Q: How does a small protein grip a largely helical surface where greasy side chains lie among charged ones? That is the problem posed by this site on YffB, a protein from Burkholderiales.

The target sequence is: MDEWQNRDMITLYGIPNCDTVKKARAWLDSQGLAYTFHNFKRQGVPLDRIPVWSQALGWERLINRQGMTWQKLTDKQKADAGKLAGAMALMQAESSVIKRPIVEWQDPITTTITLGFDTQTWSMQADELKDNERRASLAKAAG

The starting design, a 65-residue minibinder, is: QEIREEIEARIERMSDKEAEAFMEFLEELLEELREDGDKMSPKVRKFIRKELEIFREMLKDRLRQ

The predicted pose of the binder on its target:
């Protein structure tokens, strides 16, 4: 049976003390939406997900070059991050450089990736996930 | 440590199509490191090459099964 199992359709990646991440998690709670939170500092940076994020957003957008973590890097560290492989190494070594939250919105058909927290965009994503889940349930029951 | 186990579990759960796409990504990145790795710090190059090779072996095992 290839039917979808009961799992979280939303995964947030970030750092829990970040204000934007806190707001995003509070918003999901207010919407009654289940989610998994991946804490970069405790769980590490998932190198297998970076290709997925890179395909959706462009790997250059994953790095916050405006923050203090980036500004404190040496010129050599910054130069190393000029290519994807070096950027991946930087993200693993200095996870605070990663823009957050990164969010995977998964339904049985597709995965959509967003960056940051925006209630307008997130409302649209949440509605689409709820509609797809409803349609999947109705199709299953109609068989 | 824990992240490695999570990655391995995801690789095992991937569809064959997803695993093949990820393998192509890894092969391209490893080739880039061979061709342009001298422009990268040796310590950084060694680290990321090692990590990518571990993932490639996991994927080979997955795709063989």
């Amino acid at each position: 049976m290839d039917e979808w199992q009961n799992r979280d359709m939303i995964t947030l990646y970030g750092i829990p003390n970040c204000d934007t991440v806190k707001k995003a998690r509070a918003w999901l709670d207010s919407q009654g939406l289940a989610y998994t939170f991946h804490n970069f500092k405790r769980q590490g940076v998932p190198l297998d997900r970076i290709p997925v994020w890179s395909q959706a957003l462009g790997w250059e957008r994953l790095i916050n070059r405006q923050g203090m973590t980036w500004q404190k890097l040496t010129d050599k560290q910054k130069a190393d991050a000029g290519k994807l492989a070096g950027a991946m190494a930087l993200m693993q070594a200095e996870s605070s450089v990663i823009k957050r939250p990164i969010v995977e919105w998964q339904d049985p058909i597709t995965t959509t990736i967003t960056l940051g927290f925006d209630t307008q965009t997130w409302s649209m994503q949440a509605d689409e996930l709820k509609d797809n889940e409803r349609r999947a349930s109705l199709a299953k029951a109609a068989g | 440590q824990e992240i490695r186990e999570e990655i391995e579990a995801r690789i095992e759960r991937m569809s064959d199509k997803e695993a093949e796409a990820f393998m192509e990504f890894l092969e391209e990145l490893l080739e880039e490191l061979r061709e342009d790795g001298d422009k990268m710090s040796p310590k950084v190059r060694k680290f990321i090459r090692k990590e990518l090779e571990i993932f490639r072996e996991m994927l080979k095992d997955r795709l063989r099964q």

A: In general, it has to cover the nonpolar groups while leaving the charges paired or in water. Every structure and every effect on binding discussed here comes from computational prediction, and none is measured.

Q: The starting design is our first template, meaning the best so far. What do the binder mutations p.Arg10Ile in helix 1 and p.Phe25Gln in helix 2 do together?

A: The modelled interface deteriorates sharply. In the template, Arg10 forms a salt bridge with target Asp48, and Phe25 rests against target Pro51, Leu84 and Met88. The variant has no reliable placement. Losing either the charge or the ring could be responsible.

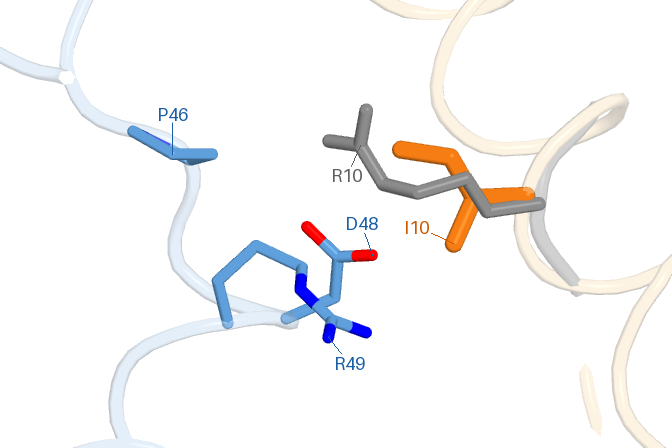
The p.Arg10Ile mutation, overlaid on the earlier pose, with the old side chain gray, the new one orange and target Pro46, Asp48 and Arg49 blue. In every panel, a dashed line is a polar contact in that particular model; the text follows the consensus of the predictions, so the two can differ.

Q: What about p.Glu51Ile in helix 3?

A: The modelled interface deteriorates. Glu51 lies against target Leu47, and with isoleucine the binder's position becomes uncertain. A nonpolar residue might seem to suit a leucine neighbour, so this contact does not explain the result.

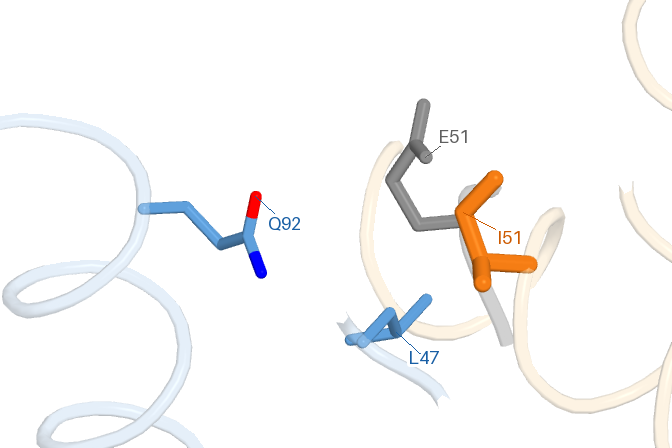
The p.Glu51Ile mutation beside target Leu47 and Gln92.

Q: And p.Val44Thr, also in helix 3?

A: This improves the modelled interface, and the design becomes the template. Val44 only grazes target Asp80, Gly86 and Ala89, and the similarly sized but more polar threonine makes no lasting contact. The benefit may be indirect: binder Phe25 gains target Leu47 and binder Glu32 gains target Ala85, although binder Phe47 leaves target Ala89 and Gln92.

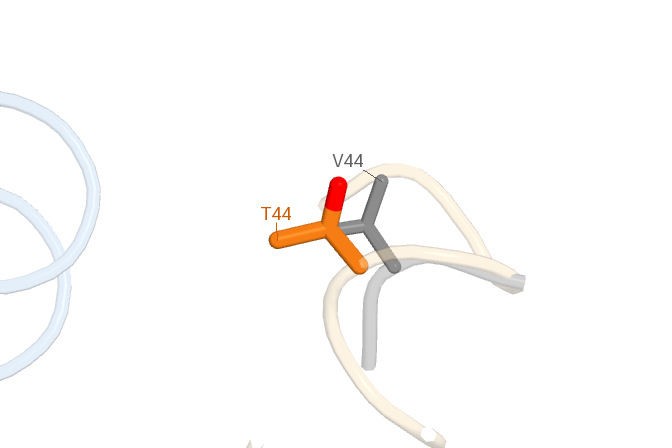
The p.Val44Thr mutation, with the old binder overlaid on the new pose and no target residue near enough to draw.

Q: With Thr44 in place, how does p.Ile7Met in helix 1 fare?

A: There is a large deterioration in the modelled interface. Ile7 sits against target Pro46, Leu47 and Asp48, whereas the methionine design finds no dependable pose. A compact, branched side chain may fit here better than a long, flexible one.

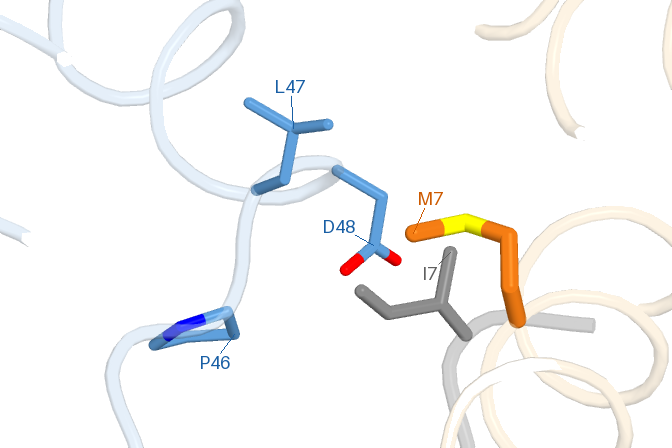
The p.Ile7Met mutation, overlaid on the earlier pose, with target Pro46, Leu47 and Asp48.

Q: What does reversing the neighbouring charge with p.Glu6Lys do?

A: The modelled interface deteriorates severely. Glu6 merely brushes target His38 and Gln43, yet with lysine the binder cannot be placed with confidence. Such light contacts leave the size of the effect unexplained.

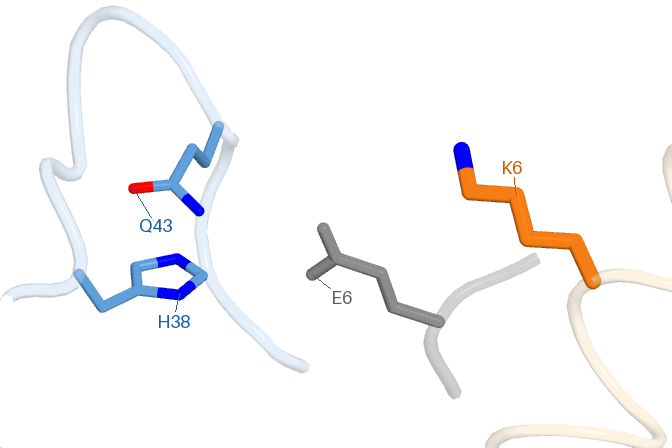
The p.Glu6Lys mutation, overlaid on the earlier pose, near target His38 and Gln43.

Q: How about p.Phe22Gln in helix 2?

A: With glutamine, the modelled interface deteriorates greatly. The ring covers target Leu47, Asp48 and Pro51, and no convincing pose remains without it. A polar amide is probably a poor substitute for that broad nonpolar face.

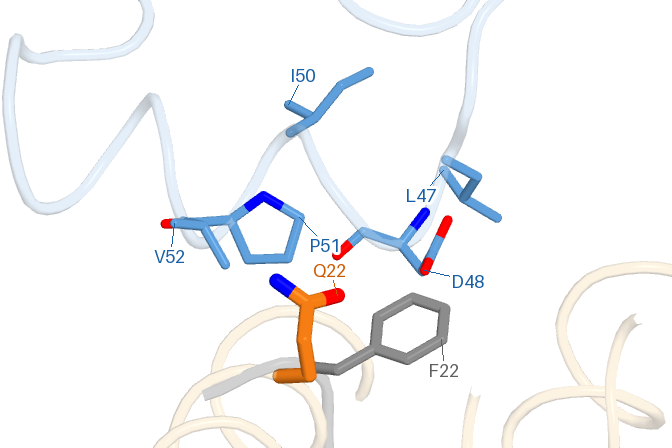
The p.Phe22Gln mutation, overlaid on the earlier pose, with target Leu47, Asp48 and Pro51.

Q: What follows from p.Ile3Glu, near the start of helix 1?

A: A steep deterioration of the modelled interface follows. Ile3 touches target Gln43, Val45 and Pro46, while the glutamate design has no settled position. Putting a charge against valine and proline plausibly costs hydration without offering a partner.

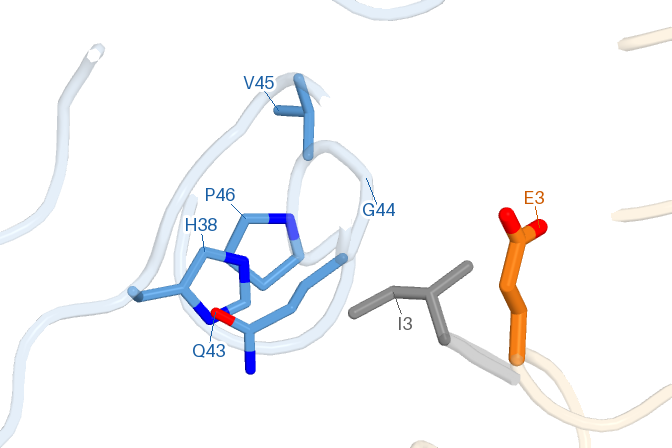
The p.Ile3Glu mutation near target Gln43, Val45 and Pro46.

Q: And p.Phe25Val in helix 2?

A: The modelled interface deteriorates. Phe25 reaches target Leu47, Ile50, Pro51 and Leu84, while the smaller valine meets Pro51 and Gln55. The binder shifts, and its Glu18 gains a hydrogen bond to target Thr111, but helix 1 loses packing on target Pro46 and Leu47. The gains apparently fall short of the losses.

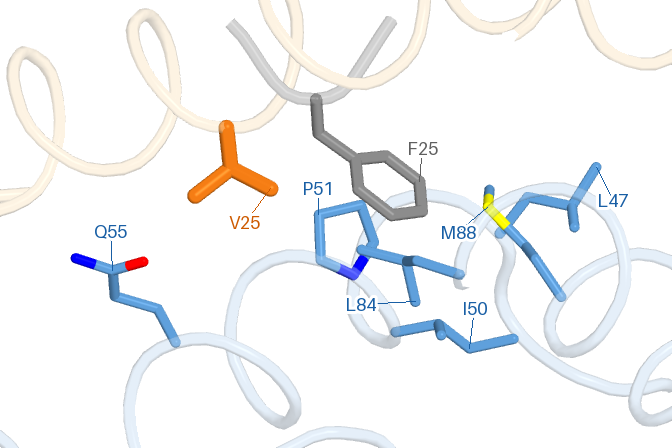
The p.Phe25Val mutation among target Leu47, Ile50, Pro51, Gln55 and Leu84.

Q: What happens when p.Arg10Asn accompanies p.Phe25Tyr?

A: The pair makes the modelled interface deteriorate sharply, leaving no trustworthy pose. Asparagine cannot reproduce the salt bridge to target Asp48, and tyrosine brings a hydroxyl to a position with nonpolar neighbours. Their separate effects are unknown.

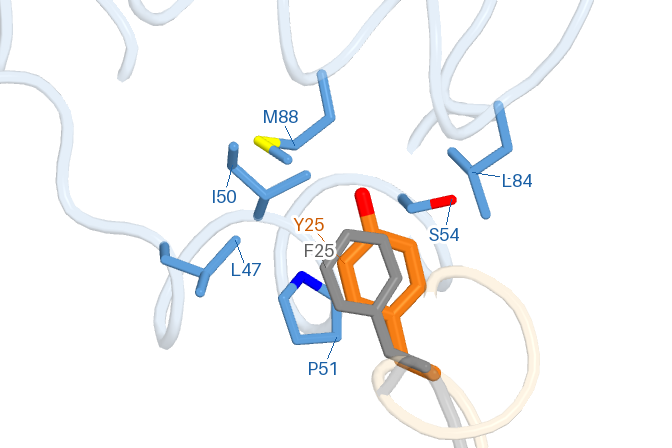
The p.Phe25Tyr mutation, overlaid on the earlier pose, with target Leu47, Ile50, Pro51 and Leu84.

Q: What about p.Phe25Val together with p.Lys39Leu, in the loop after helix 2?

A: The modelled interface improves, and both mutations join Thr44 in the template. Val25 again meets target Pro51 and Gln55 in a shifted pose, with binder Glu18 bonding to target Thr111. Lys39 has a backbone hydrogen bond to target Lys76 but sits near the like charge of target Lys83; leucine instead lies against target Asp80 and Lys83. Since Val25 alone is unfavourable, Leu39 makes the difference in this pairing, perhaps by replacing repulsion with packing.

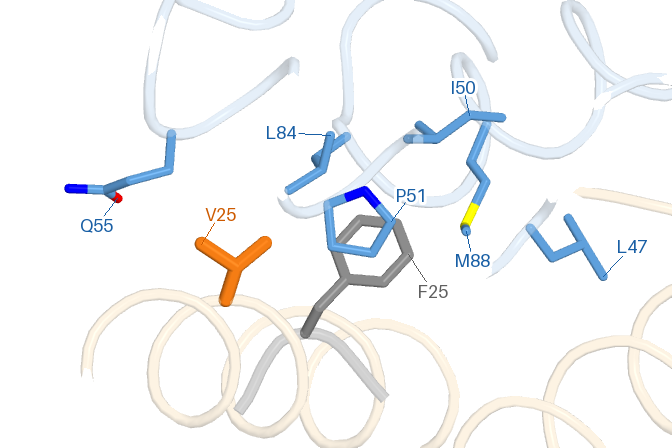
The p.Phe25Val mutation in the paired design, with target Leu47, Pro51, Gln55 and Leu84.

Q: On that template, what does p.Phe47Trp in helix 3 do?

A: The modelled interface is essentially unchanged, so the template keeps Phe47. Both rings touch target Leu47, and tryptophan also reaches target Gln92 without evident benefit.

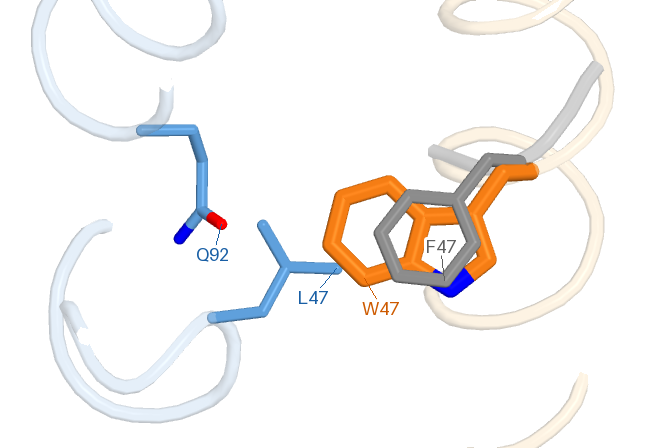
The p.Phe47Trp mutation beside target Leu47 and Gln92.

Q: And p.Glu18Phe in helix 2?

A: Here the modelled interface deteriorates heavily. Glu18 hydrogen-bonds to target Thr111, including its backbone. A phenyl ring cannot do that, which may be why the variant lacks a well-defined pose.

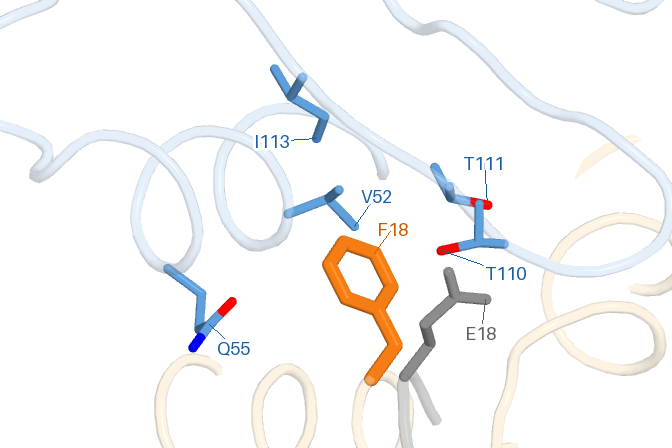
The p.Glu18Phe mutation near target Thr110, Thr111 and Ile113.

Q: How does p.Glu18Lys fare alongside the loop mutation p.Met40Leu?

A: The modelled interface deteriorates by a wide margin. Lys18 touches target Thr110 and still bonds to Thr111, but loses the bond to its backbone. Leu40 meets target Asp80 in place of methionine's partners, Ala85 and Ala89. Binder Glu32 also loses its hydrogen bonds to the backbone of target Leu84 and Ala85. Either mutation could contribute.

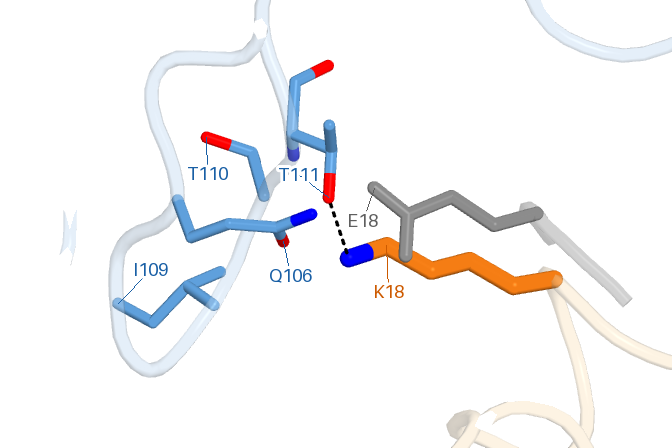
The p.Glu18Lys mutation with target Gln106, Ile109, Thr110 and Thr111.

Q: What of p.Arg10His with p.Leu39Ser?

A: This design shows a major deterioration in the modelled interface and no credible placement. Histidine is shorter than arginine and mostly neutral, so it probably gives up the salt bridge to target Asp48. Serine offers less surface to target Asp80 and Lys83. The two effects cannot be separated.

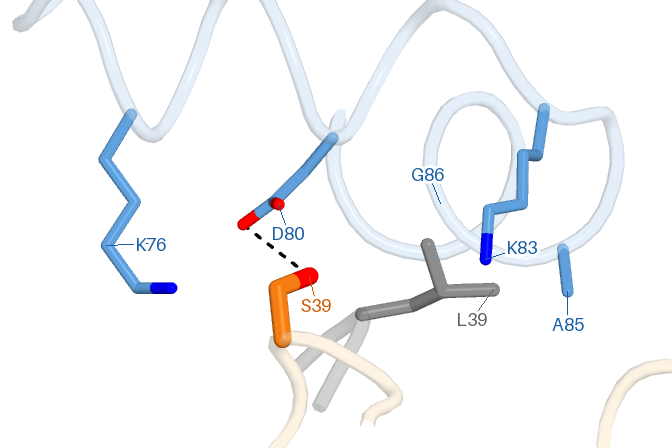
The p.Leu39Ser mutation near target Lys76, Asp80 and Lys83.

Q: What does adding a hydroxyl through p.Phe55Tyr in helix 3 do?

A: The modelled interface deteriorates greatly. Phe55 contacts target Leu47 and Asp48, while tyrosine keeps only Asp48. The binder moves, and its Glu18 trades the bond to target Thr111's backbone for a salt bridge with target Arg49. The hydroxyl may be hard to accommodate in the template's arrangement.

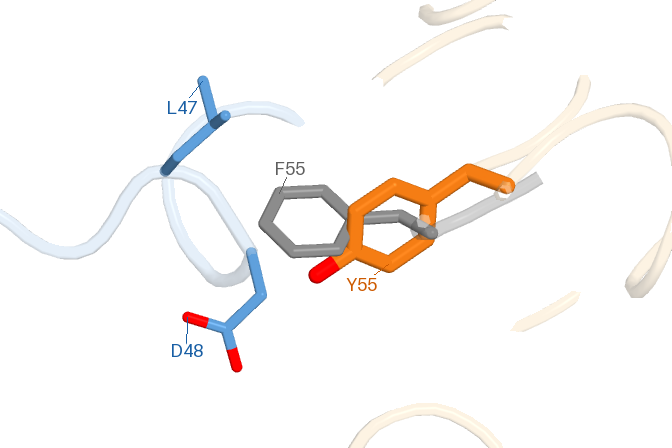
The p.Phe55Tyr mutation beside target Leu47 and Asp48.

Q: How about p.Leu29Ala in helix 2?

A: The modelled interface improves, and Ala29 enters the template. Leucine touches target Pro51, Leu84, Ala85 and Met88; alanine keeps just Leu84 and Ala85. However, binder Glu28 now reaches target Leu84, and binder Met40 gains target Gly86 and a backbone hydrogen bond to target Asp80. Some contacts go, including binder Asp38's salt bridge to target Lys76. The smaller side chain may let its neighbours settle closer.

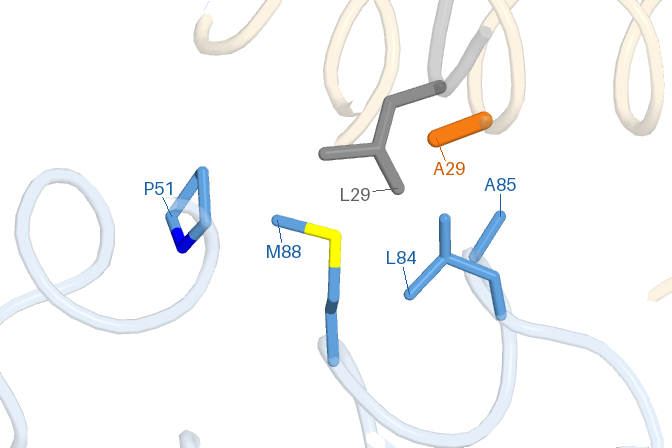
The p.Leu29Ala mutation with target Pro51, Leu84, Ala85 and Met88.

Q: What does p.Arg10Phe do on its own?

A: It causes the modelled interface to deteriorate sharply. Arginine pairs with target Asp48, despite the like charge of target Arg49 nearby. Phenylalanine instead lies on target Val52, Gln55 and Ala56 in a displaced pose, and binder Ile7 and Phe22 also lose Asp48. This suggests that the salt bridge helps align the binder.

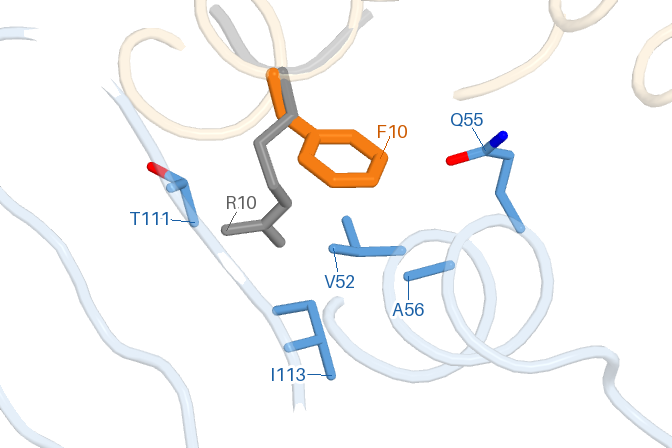
The p.Arg10Phe mutation, with the old binder overlaid on the new pose, near target Val52, Gln55 and Ala56.

Q: And p.Phe22Trp?

A: The modelled interface deteriorates severely. Tryptophan keeps target Asp48 and Pro51 but loses Val52, and binder Phe55 loses target Asp48. Since glutamine also fares badly here, both size and nonpolar character seem to matter.

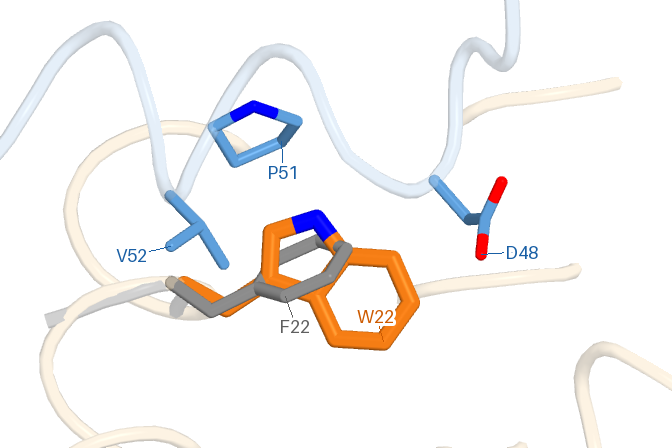
The p.Phe22Trp mutation beside target Asp48, Pro51 and Val52.

Q: Which design is best overall?

A: The one carrying p.Phe25Val, p.Leu29Ala, p.Lys39Leu and p.Val44Thr. Its modelled interface improves greatly on the start and is predicted with confidence.

Its sequence is: QEIREEIEARIERMSDKEAEAFMEVLEEALEELREDGDLMSPKTRKFIRKELEIFREMLKDRLRQ

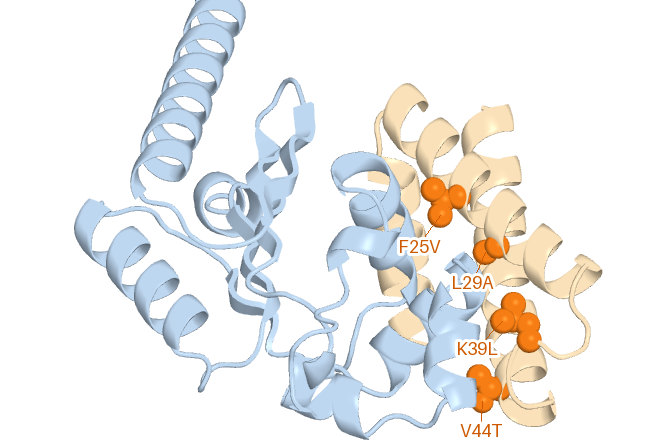
The whole final complex, with the target pale blue, the binder pale orange and side chains that differ from the start as orange spheres.

Q: So what does this target want from a binder?

A: The predictions favour a salt bridge surrounded by closely fitted nonpolar groups. Binder Arg10 pairs with target Asp48, while binder Ile7, Phe22 and Phe55 between them cover target Leu47, Asp48, Pro51 and Val52. Binder Glu18 and Glu32 supply hydrogen bonds, the former to target Thr111 and the latter to the backbone of target Leu84 and Ala85.

They also favour small side chains facing target Leu84: alanine at binder position 29 and valine at 25, though the valine is favoured only alongside Leu39, which puts an uncharged side chain by target Lys83. Threonine is preferred to valine at 44, away from direct contact, and position 47 tolerates either phenylalanine or tryptophan.

They argue against replacing the binder's Arg10 or Glu18, enlarging Phe22 or making it polar, and adding a hydroxyl to Phe55. On the earlier templates, they also disfavour glutamate at 3, lysine at 6, methionine at 7 and isoleucine at 51.